# Learning a lectin-domain interface by substitution

The target is a C-type lectin domain-containing protein from Polyneoptera, and the sequence used here may be one domain of it.

Target sequence: MIASITAPPRRAGLGYLLFPGVGYYKLHAEAKKWDDARRACTEEGSHLAIVNSEEESKALQKLLESESKTSFALIGFHDLFTEGSFVTIFGQPLKESGFYRWSSAKEPNNLGQEPGEDCGSIHKNGGLNDFNCNAPLPFICELPQ

The binder is an 82-residue minibinder built from three helices.

Starting design: MIKQIKWIIKKFKQLIIAYKEFKKYKKLIKKLGLKSKKAKKTYKKLYNRFKGAKFRFKVAIFELLLVIKFKDLYNWKNKNRQ

In silico complex, binder last:
Amino acid sequence: MIASITAPPRRAGLGYLLFPGVGYYKLHAEAKKWDDARRACTEEGSHLAIVNSEEESKALQKLLESESKTSFALIGFHDLFTEGSFVTIFGQPLKESGFYRWSSAKEPNNLGQEPGEDCGSIHKNGGLNDFNCNAPLPFICELPQ
Amino acid sequence: MIKQIKWIIKKFKQLIIAYKEFKKYKKLIKKLGLKSKKAKKTYKKLYNRFKGAKFRFKVAIFELLLVIKFKDLYNWKNKNRQ
């Protein structure tokens, strides 16, 4: 159960940074598989970040730059339901989310070993990347607005 | 929400198929004492398909719960305009 908006300590305190006009985000440097990262965000009353704009990408990029060892962080998109068709964790097609720039010309790099097992991340250059969902990575949680 | 429910139903059906296929093969290789490299490779392939189907079904469930949890607090359309 998510805490109500009137319970601000979770939003204000425990490592969530405000990017004005964009949102509240927390980088978890401890690596987790995508589903475990998703659970960790939910347990904090948040969700894996969803990048909806270039401004949001820049905010997450700055967040990643604050941690020198981190080049990628898991975020809330995947192609688990239909191979090659990425959706956000809220079911929106990724191409319709407001931000669709991949970290390199080779991305998406066409799957992990099993069909529909690619989970989303953001690269420190601000672009999207995909990984096998079982690859542990740092992850970014976003508080609901 | 209707989309999430459709995904759940689809992934559940796929999970049942993968489970039955894996269990049938597991029984067969045990009954016949098959230990060949080909039999082990097929076992691993079917097991991985079952585990992947289970994972995808689990995620479909969690995404429905996520949509319900944040329905009143999350303005998805306003975020898409930024």

No experiment stands behind what follows: the structures, the rankings and the effects on binding are all computational predictions.

Helix 2 of the binder runs through the middle of the interface. Its F55, V59, A60, E63, L66 and V67 follow a largely hydrophobic strip of the target, from W34 and L80 through F81 to I89 and F90. Around that strip lie charged target residues: D35, R38, R39 and E117. Helix 1 adds W7 and K11 beside target F81, while K3 and Q4 hydrogen-bond to the backbone of G91 and F90. At the other end, binder F70 sits in a loop against target S46, H47, F90 and P144. Y74 and W76 follow on helix 3, and K79 forms salt bridges with target E56 and E142.

This design is the first baseline. Each trial changes the current baseline, which is replaced only when a variant ranks better.

## F55I + F62Y + L66F + Y74L

What happens when three helix 2 positions and one helix 3 position change together, with two aromatics becoming aliphatic, one leucine becoming aromatic, and F62 gaining a hydroxyl?

The variant ranks far worse, and the baseline stands. In the baseline, F55 rests against target D35, L80 and C133, F62 against R38 and R39, L66 against I89 and F90, and Y74 against H47 and F90. With the substitutions, the model finds no placement it can trust, so there are no new contacts to compare. Perhaps so many changes of side-chain shape are too much for one packed face, but the trial cannot say which matters most.

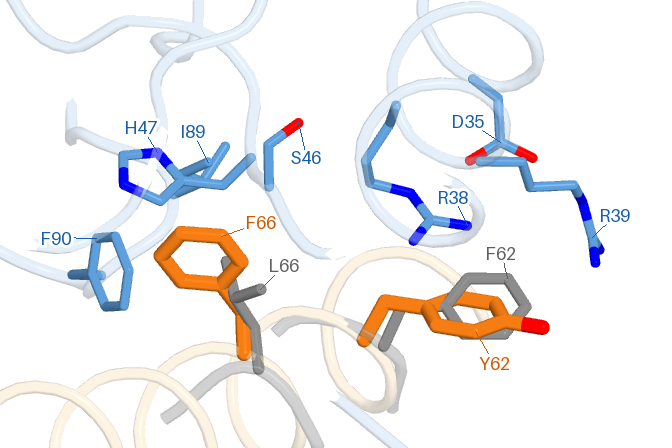
Close-up of L66F and F62Y laid onto the earlier design's pose, with old side chains gray, new ones orange, and target residues including R38, R39, I89 and F90 blue. Here and below, any dashes link polar atoms that lie close in one sampled model; some don't hold up in repeat predictions, and the text doesn't count them.

## L73A + W76Y

Both substitutions fall on helix 3, near the target's P144 and Q145. What do a smaller residue at 73 and a tyrosine at 76 do?

The pair outperforms the baseline in silico and becomes the new one. L73 only grazed target P144 and Q145, whereas A73 settles against F90 and P144. W76 had leaned on I50 and F90; Y76 instead contacts Q145 and hydrogen-bonds to it. Nearby, K77 gains a hydrogen bond to the backbone of I50 and contacts with N52 and F90, while F70 loses its contact with F90. A likely reason is that tyrosine's polar hydroxyl suits a polar neighbor such as Q145, though the two substitutions are not separated.

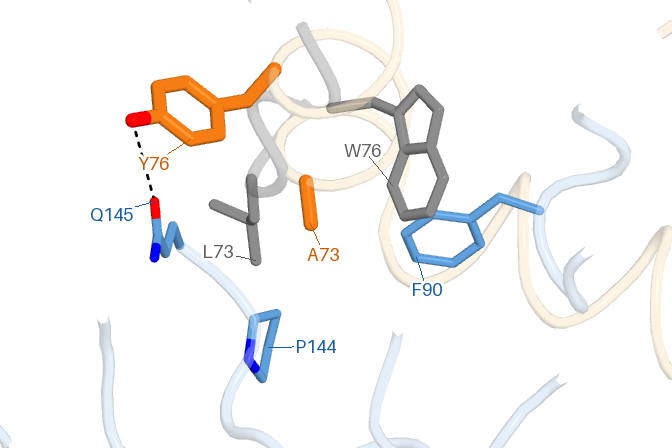
Close-up of L73A and W76Y, with the old binder laid onto the new pose and target F90, P144 and Q145 drawn.

## F62S + E63H

Two neighbors on helix 2 change: a large aromatic becomes a small polar residue, and an acid becomes histidine. Does the interface tolerate it?

Predicted binding is weaker, and the baseline is kept. Yet the local contacts hardly change. S62 still touches target R38, and H63 keeps the hydrogen bond to H78 and the contacts with H78, F81 and I89. The losses are elsewhere: K3's hydrogen bond to the backbone of G91 and A73's contact with F90. Losing the negative charge at 63, beside target H78, may contribute, but the contacts do not settle it.

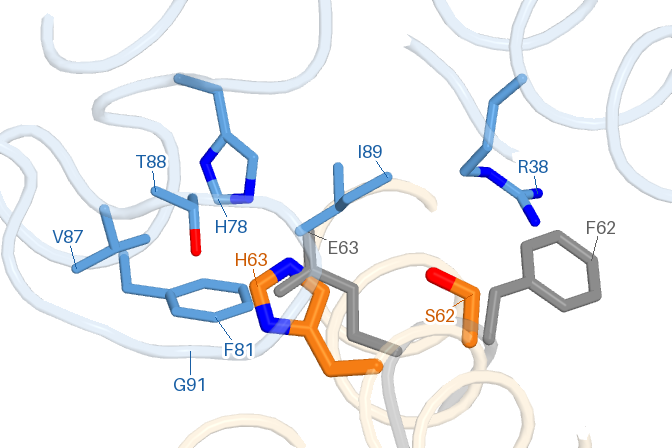
Close-up of F62S and E63H beside target R38, H78, F81 and I89.

## W7H

W7, on helix 1, is the binder's largest side chain near target F81. What if it becomes the smaller, more polar histidine?

The variant ranks about level with the baseline, which is not replaced. W7 reaches target F81, V87 and G91; H7 keeps only F81. The inference is that the contacts with V87 and G91 add little to the prediction.

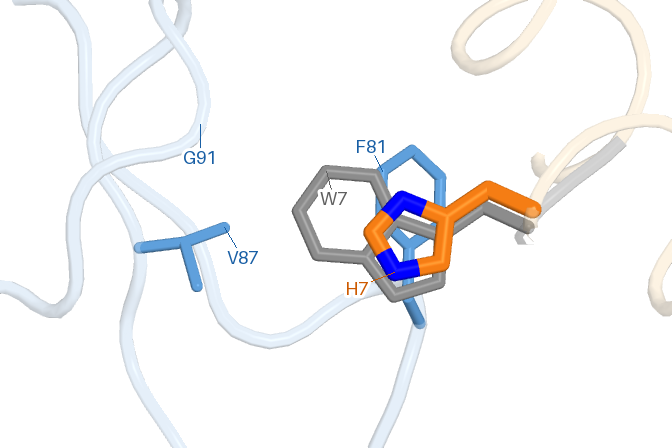
Close-up of W7H near target F81, V87 and G91.

## F70A

F70 occupies the loop between helices 2 and 3. What is left when its ring is cut back to a methyl group?

This single substitution is predicted to impair binding severely, so the baseline is unchanged. F70 lies against target G45, S46, H47 and P144, and with A70 the model no longer offers a reliable pose. Since nothing else changed, the result belongs to this position. Alanine is probably too small to fill the space the ring occupied.

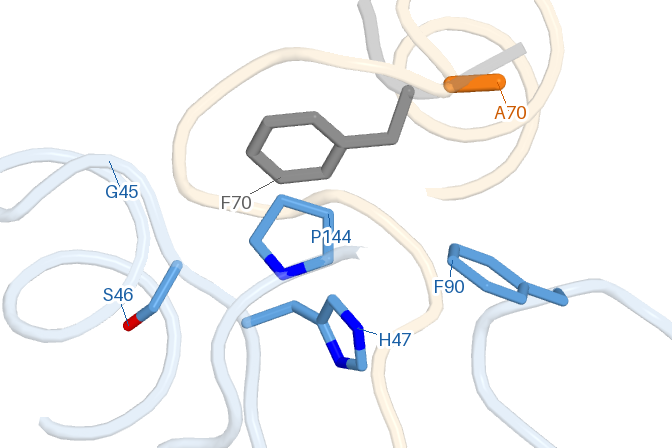
Close-up of F70A laid onto the earlier design's pose, with target G45, S46, H47, F90 and P144 drawn.

## V59K

V59 is near the middle of helix 2. How does a long, charged lysine fare there?

It ranks far worse, and the baseline remains. V59 nestles among target W34, L80 and F81; K59 leaves the model without a dependable pose. This too is a lone substitution, and the probable cause is a positive charge placed among hydrophobic side chains.

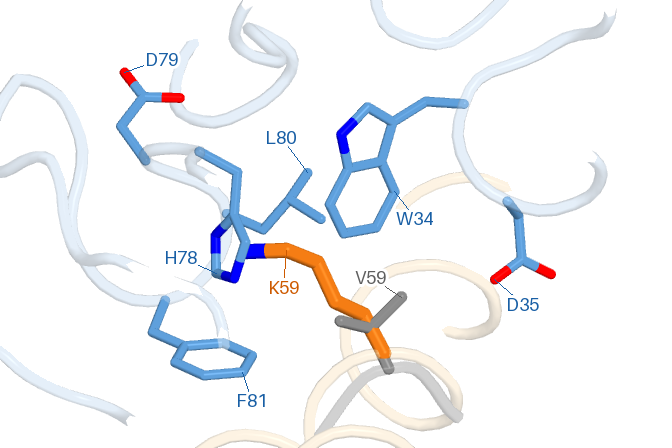
Close-up of V59K laid onto the earlier design's pose, with target W34, D35, L80 and F81 among the residues drawn.

## V67F

V67, also on helix 2, touches target F90. Would a larger, aromatic side chain make more of that neighbor?

The variant underperforms the baseline in silico and is not carried forward. F67 keeps no lasting contact with the target, and A73 loses its own contact with F90. The phenylalanine is probably too bulky for the place valine fills.

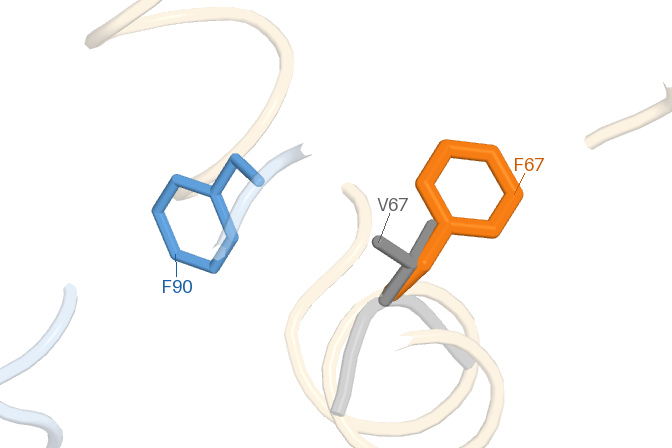
Close-up of V67F beside target F90.

## W7Y

Position 7 comes up again, this time with tyrosine, which stays aromatic but is smaller than tryptophan. Does that change the picture?

Hardly: the variant ranks about the same, and the baseline stays. Like histidine, Y7 keeps target F81 and gives up V87 and G91. Its neighbor K10 gains hydrogen bonds to T82 and to the backbone of F81, which may offset the loss.

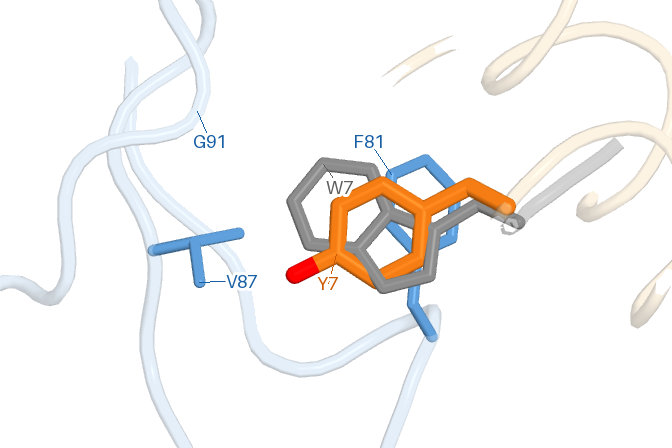
Close-up of W7Y near target F81, V87 and G91.

## K3L + F55M + L66E + Y76P

This set spans all three helices: K3 loses its charge, F55 its ring, L66 becomes acidic, and Y76 becomes proline. What does the combination do?

It is predicted to destabilize the complex badly, and the baseline holds. L3 loses the hydrogen bond to the backbone of target G91, while M55 keeps every contact F55 had. E66 gives up H47 and I89 but gains a salt bridge with R38 and a hydrogen bond to T42. P76 loses Q145, the whole pose shifts, and K77 drops its hydrogen bond to the backbone of I50. Proline commonly disrupts helices, so it is a plausible contributor, but the four effects cannot be separated.

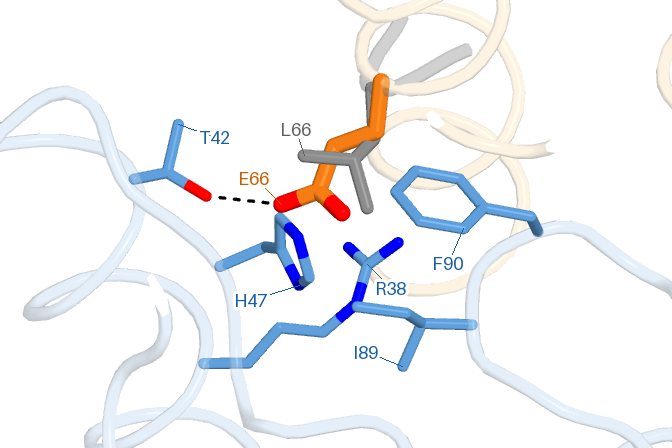
Close-up of L66E with target R38, T42, H47, I89 and F90.

## L66R + Y76K

What if positions 66 and 76 both take a positive charge instead?

The pair ranks far worse, leaving the baseline in place. R66 keeps contact with target I89 and F90 and hydrogen-bonds to the backbone of I89, but it lies close to R38. K76 merely brushes Q145, without tyrosine's hydrogen bond, and F70 loses S46 and H47. Repulsion between R66 and target R38 is a reasonable suspect, though K76 may share the blame.

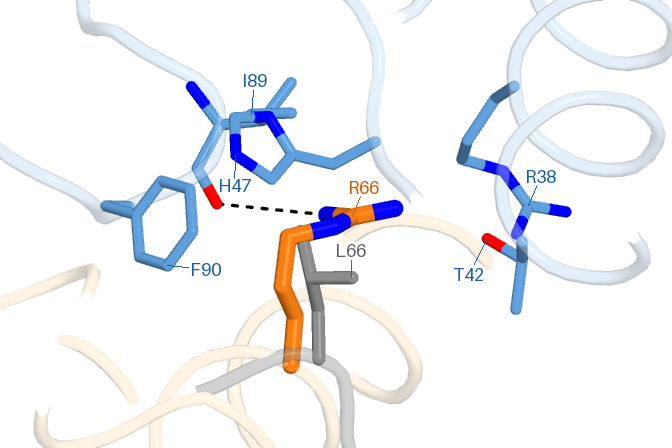
Close-up of L66R with target R38, T42, H47, I89 and F90.

## F55H + F70L

Two phenylalanines are replaced, one on helix 2 by histidine and one in the loop by leucine. Can the interface do without both rings?

Predicted binding is far weaker, and the baseline is retained. F55 had rested on target D35, L80 and C133, and F70 on G45, S46, H47 and P144; the variant yields no trustworthy pose. Leucine is hydrophobic but not aromatic, so the result fits a need for a ring at 70, without proving it while F55H is also present.

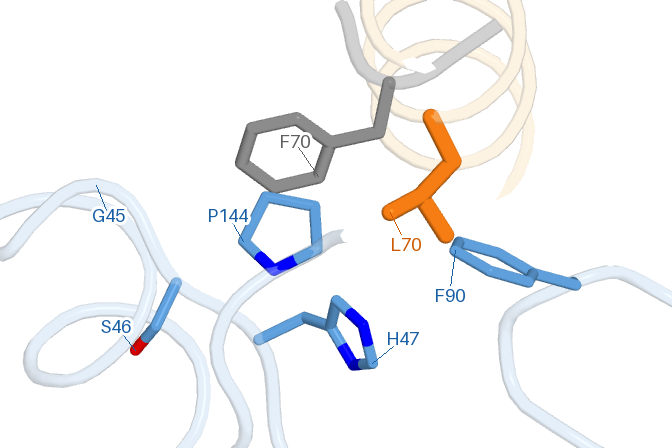
Close-up of F70L laid onto the earlier design's pose, with target G45, S46, H47, F90 and P144 drawn.

## K10T + E63W

K10 on helix 1 becomes a short polar residue, and E63 on helix 2 becomes the bulkiest aromatic. Where does that leave the helices?

The variant ranks far worse, so the baseline does not move. K10 had only skimmed target F81 and T82, and T10 has no lasting contact. W63 gains F90 and G91 but loses H78 and I89, including the hydrogen bond to H78. Nearby, V59 loses W34, L66 loses H47, and K3 loses its bond to the backbone of G91. Tryptophan's size probably disturbs this packed stretch, though K10T is not ruled out as a factor.

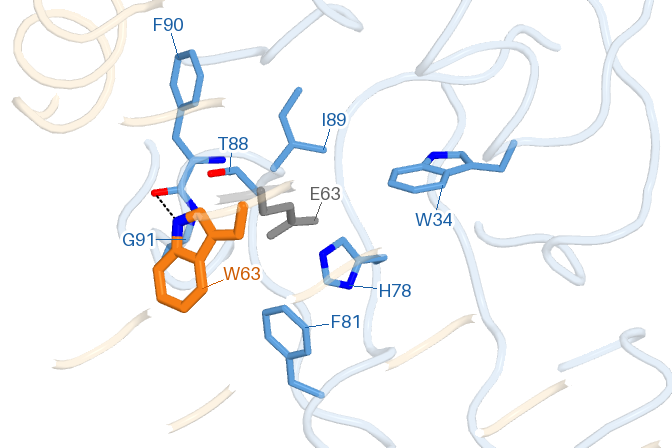
Close-up of E63W with target H78, F81, I89, F90 and G91 among the residues drawn.

## K11Y + L66I

Here K11 on helix 1 becomes aromatic, and L66 on helix 2 becomes its own isomer. How much can such changes matter?

A great deal, by this prediction: the pair ranks far worse, and the baseline stays put. Y11 keeps both the contact with target F81 and the hydrogen bond to its backbone. I66 keeps F90 but loses H47 and I89, with no new partner in return, and R56 loses its salt bridge with E117. Those losses may explain part of the drop, but its size is hard to read from the contacts.

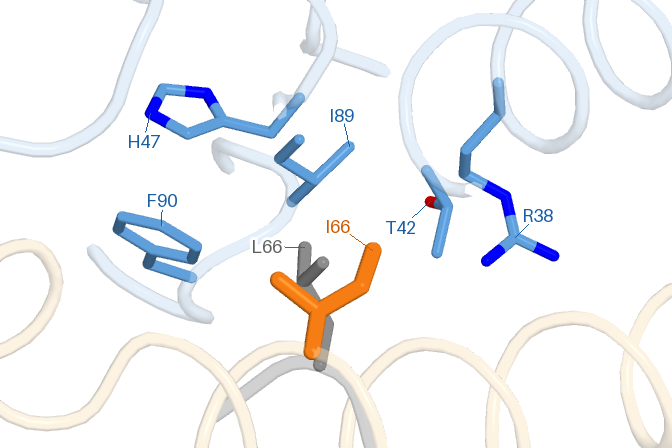
Close-up of L66I with target R38, T42, H47, I89 and F90.

## K69R

K69, near the end of helix 2, hydrogen-bonds to the backbone of target T42. Does arginine, equally positive but larger, do the job as well?

It ranks better and becomes the new baseline. R69 keeps that hydrogen bond, though not K69's packing against T42. On helix 3, N78 gains a hydrogen bond to the backbone of F90 and a contact with Q92. As the only substitution, K69R earns the credit, but its own contacts do not show why; the gains around N78 may be part of it.

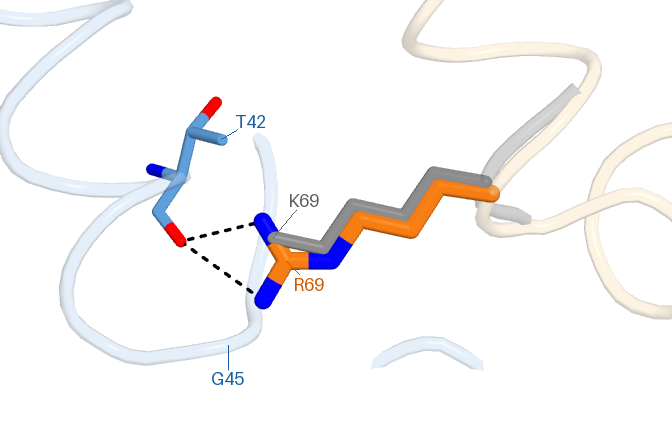
Close-up of K69R with target T42 and G45.

## Q4M + F55Y + V59A + F62W

One helix 1 position and three on helix 2 change at once: Q4 becomes hydrophobic, F55 gains a hydroxyl, V59 shrinks, and F62 grows. What comes of it?

The combination is predicted to impair binding strongly, and the baseline carries on. Q4 had only light contact with target F90 and G91, but F55 and V59 lay against D35, W34, L80, F81 and C133, with F62 on R38. None of this can be compared, because no convincing pose emerges. Alanine's smaller size at 59 may leave the hydrophobic strip underfilled, but the other three substitutions could matter as much.

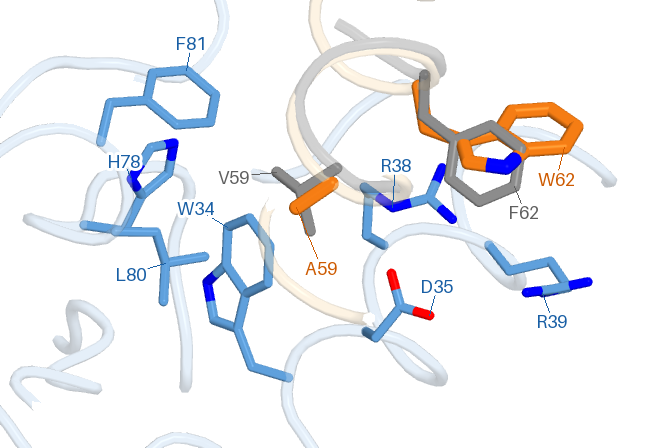
Close-up of V59A and F62W laid onto the earlier design's pose, with target W34, R38, R39, L80 and F81 among the residues drawn.

## K11L + F62G + L66D + R81N

Finally, K11 becomes hydrophobic, F62 loses its side chain, L66 becomes a short acid, and R81 in the closing loop becomes neutral. Do these four work together?

They do: the variant outranks the baseline and replaces it. L11 keeps its contact with target F81 but not the backbone hydrogen bond, which K10 now makes, along with one to T82. G62 and N81 touch the target only lightly. D66 trades H47, I89 and F90 for a salt bridge with R38 and contact with T42. There are costs, including K58's salt bridge with D35. The attraction between D66 and R38 is a likely help, but the four substitutions are not isolated.

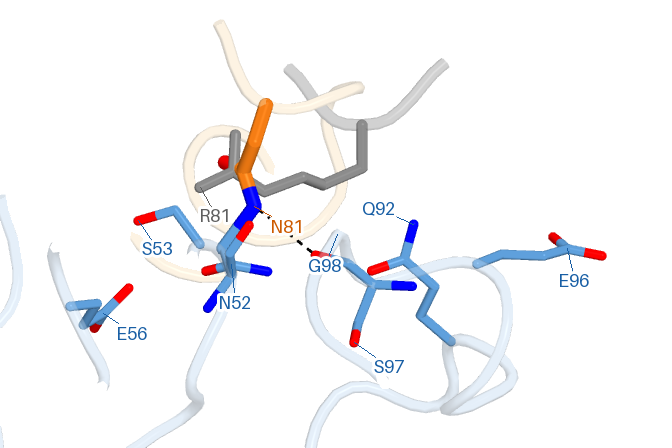
Close-up of R81N with target N52, E56, S97 and G98 among the residues drawn.

## The final design

The last variant is the best overall, and it ranks far better than the starting design. It carries K11L, F62G, L66D, K69R, L73A, W76Y and R81N.

Final design: MIKQIKWIIKLFKQLIIAYKEFKKYKKLIKKLGLKSKKAKKTYKKLYNRFKGAKFRFKVAIGELLDVIRFKDAYNYKNKNNQ

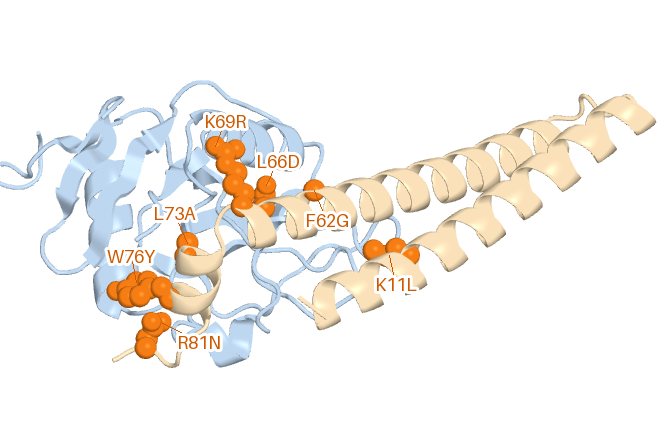
The whole final complex, with the target pale blue, the binder pale orange, and side chains that differ from the start shown as orange spheres.

## What this target wants from a binder

The predictions favor a hydrophobic core on helix 2, set against target W34, L80, F81 and F90. Valine suits position 59, where lysine alone does great harm, and position 67, where phenylalanine alone does some. Phenylalanine is the safest choice at 55, since every set that replaced it ranked far worse, though never as a lone change. At 70 the aromatic ring looks essential: alanine alone fails, and leucine fails in company.

Around that core, charge should match the target. Near R38, aspartate at 66 belongs to a winning set and arginine to a losing one. Glutamate also reached R38 but ranked far worse alongside a proline, so an acid there is promising, not proven. Glutamate is favored at 63, beside H78, and arginine at 69, beside T42. On helix 3, alanine at 73 with tyrosine at 76 suits F90, P144 and Q145, while K77 of the final design pairs with the acids E56 and E142.

Some positions are more forgiving. Tryptophan at 7 can become histidine or tyrosine with little predicted change, and glycine at 62 is accepted within the final set. What the predictions advise against is charge buried in the hydrophobic strip, positive charge near R38, extra bulk at 63 or 67, and the loss of the ring at 70.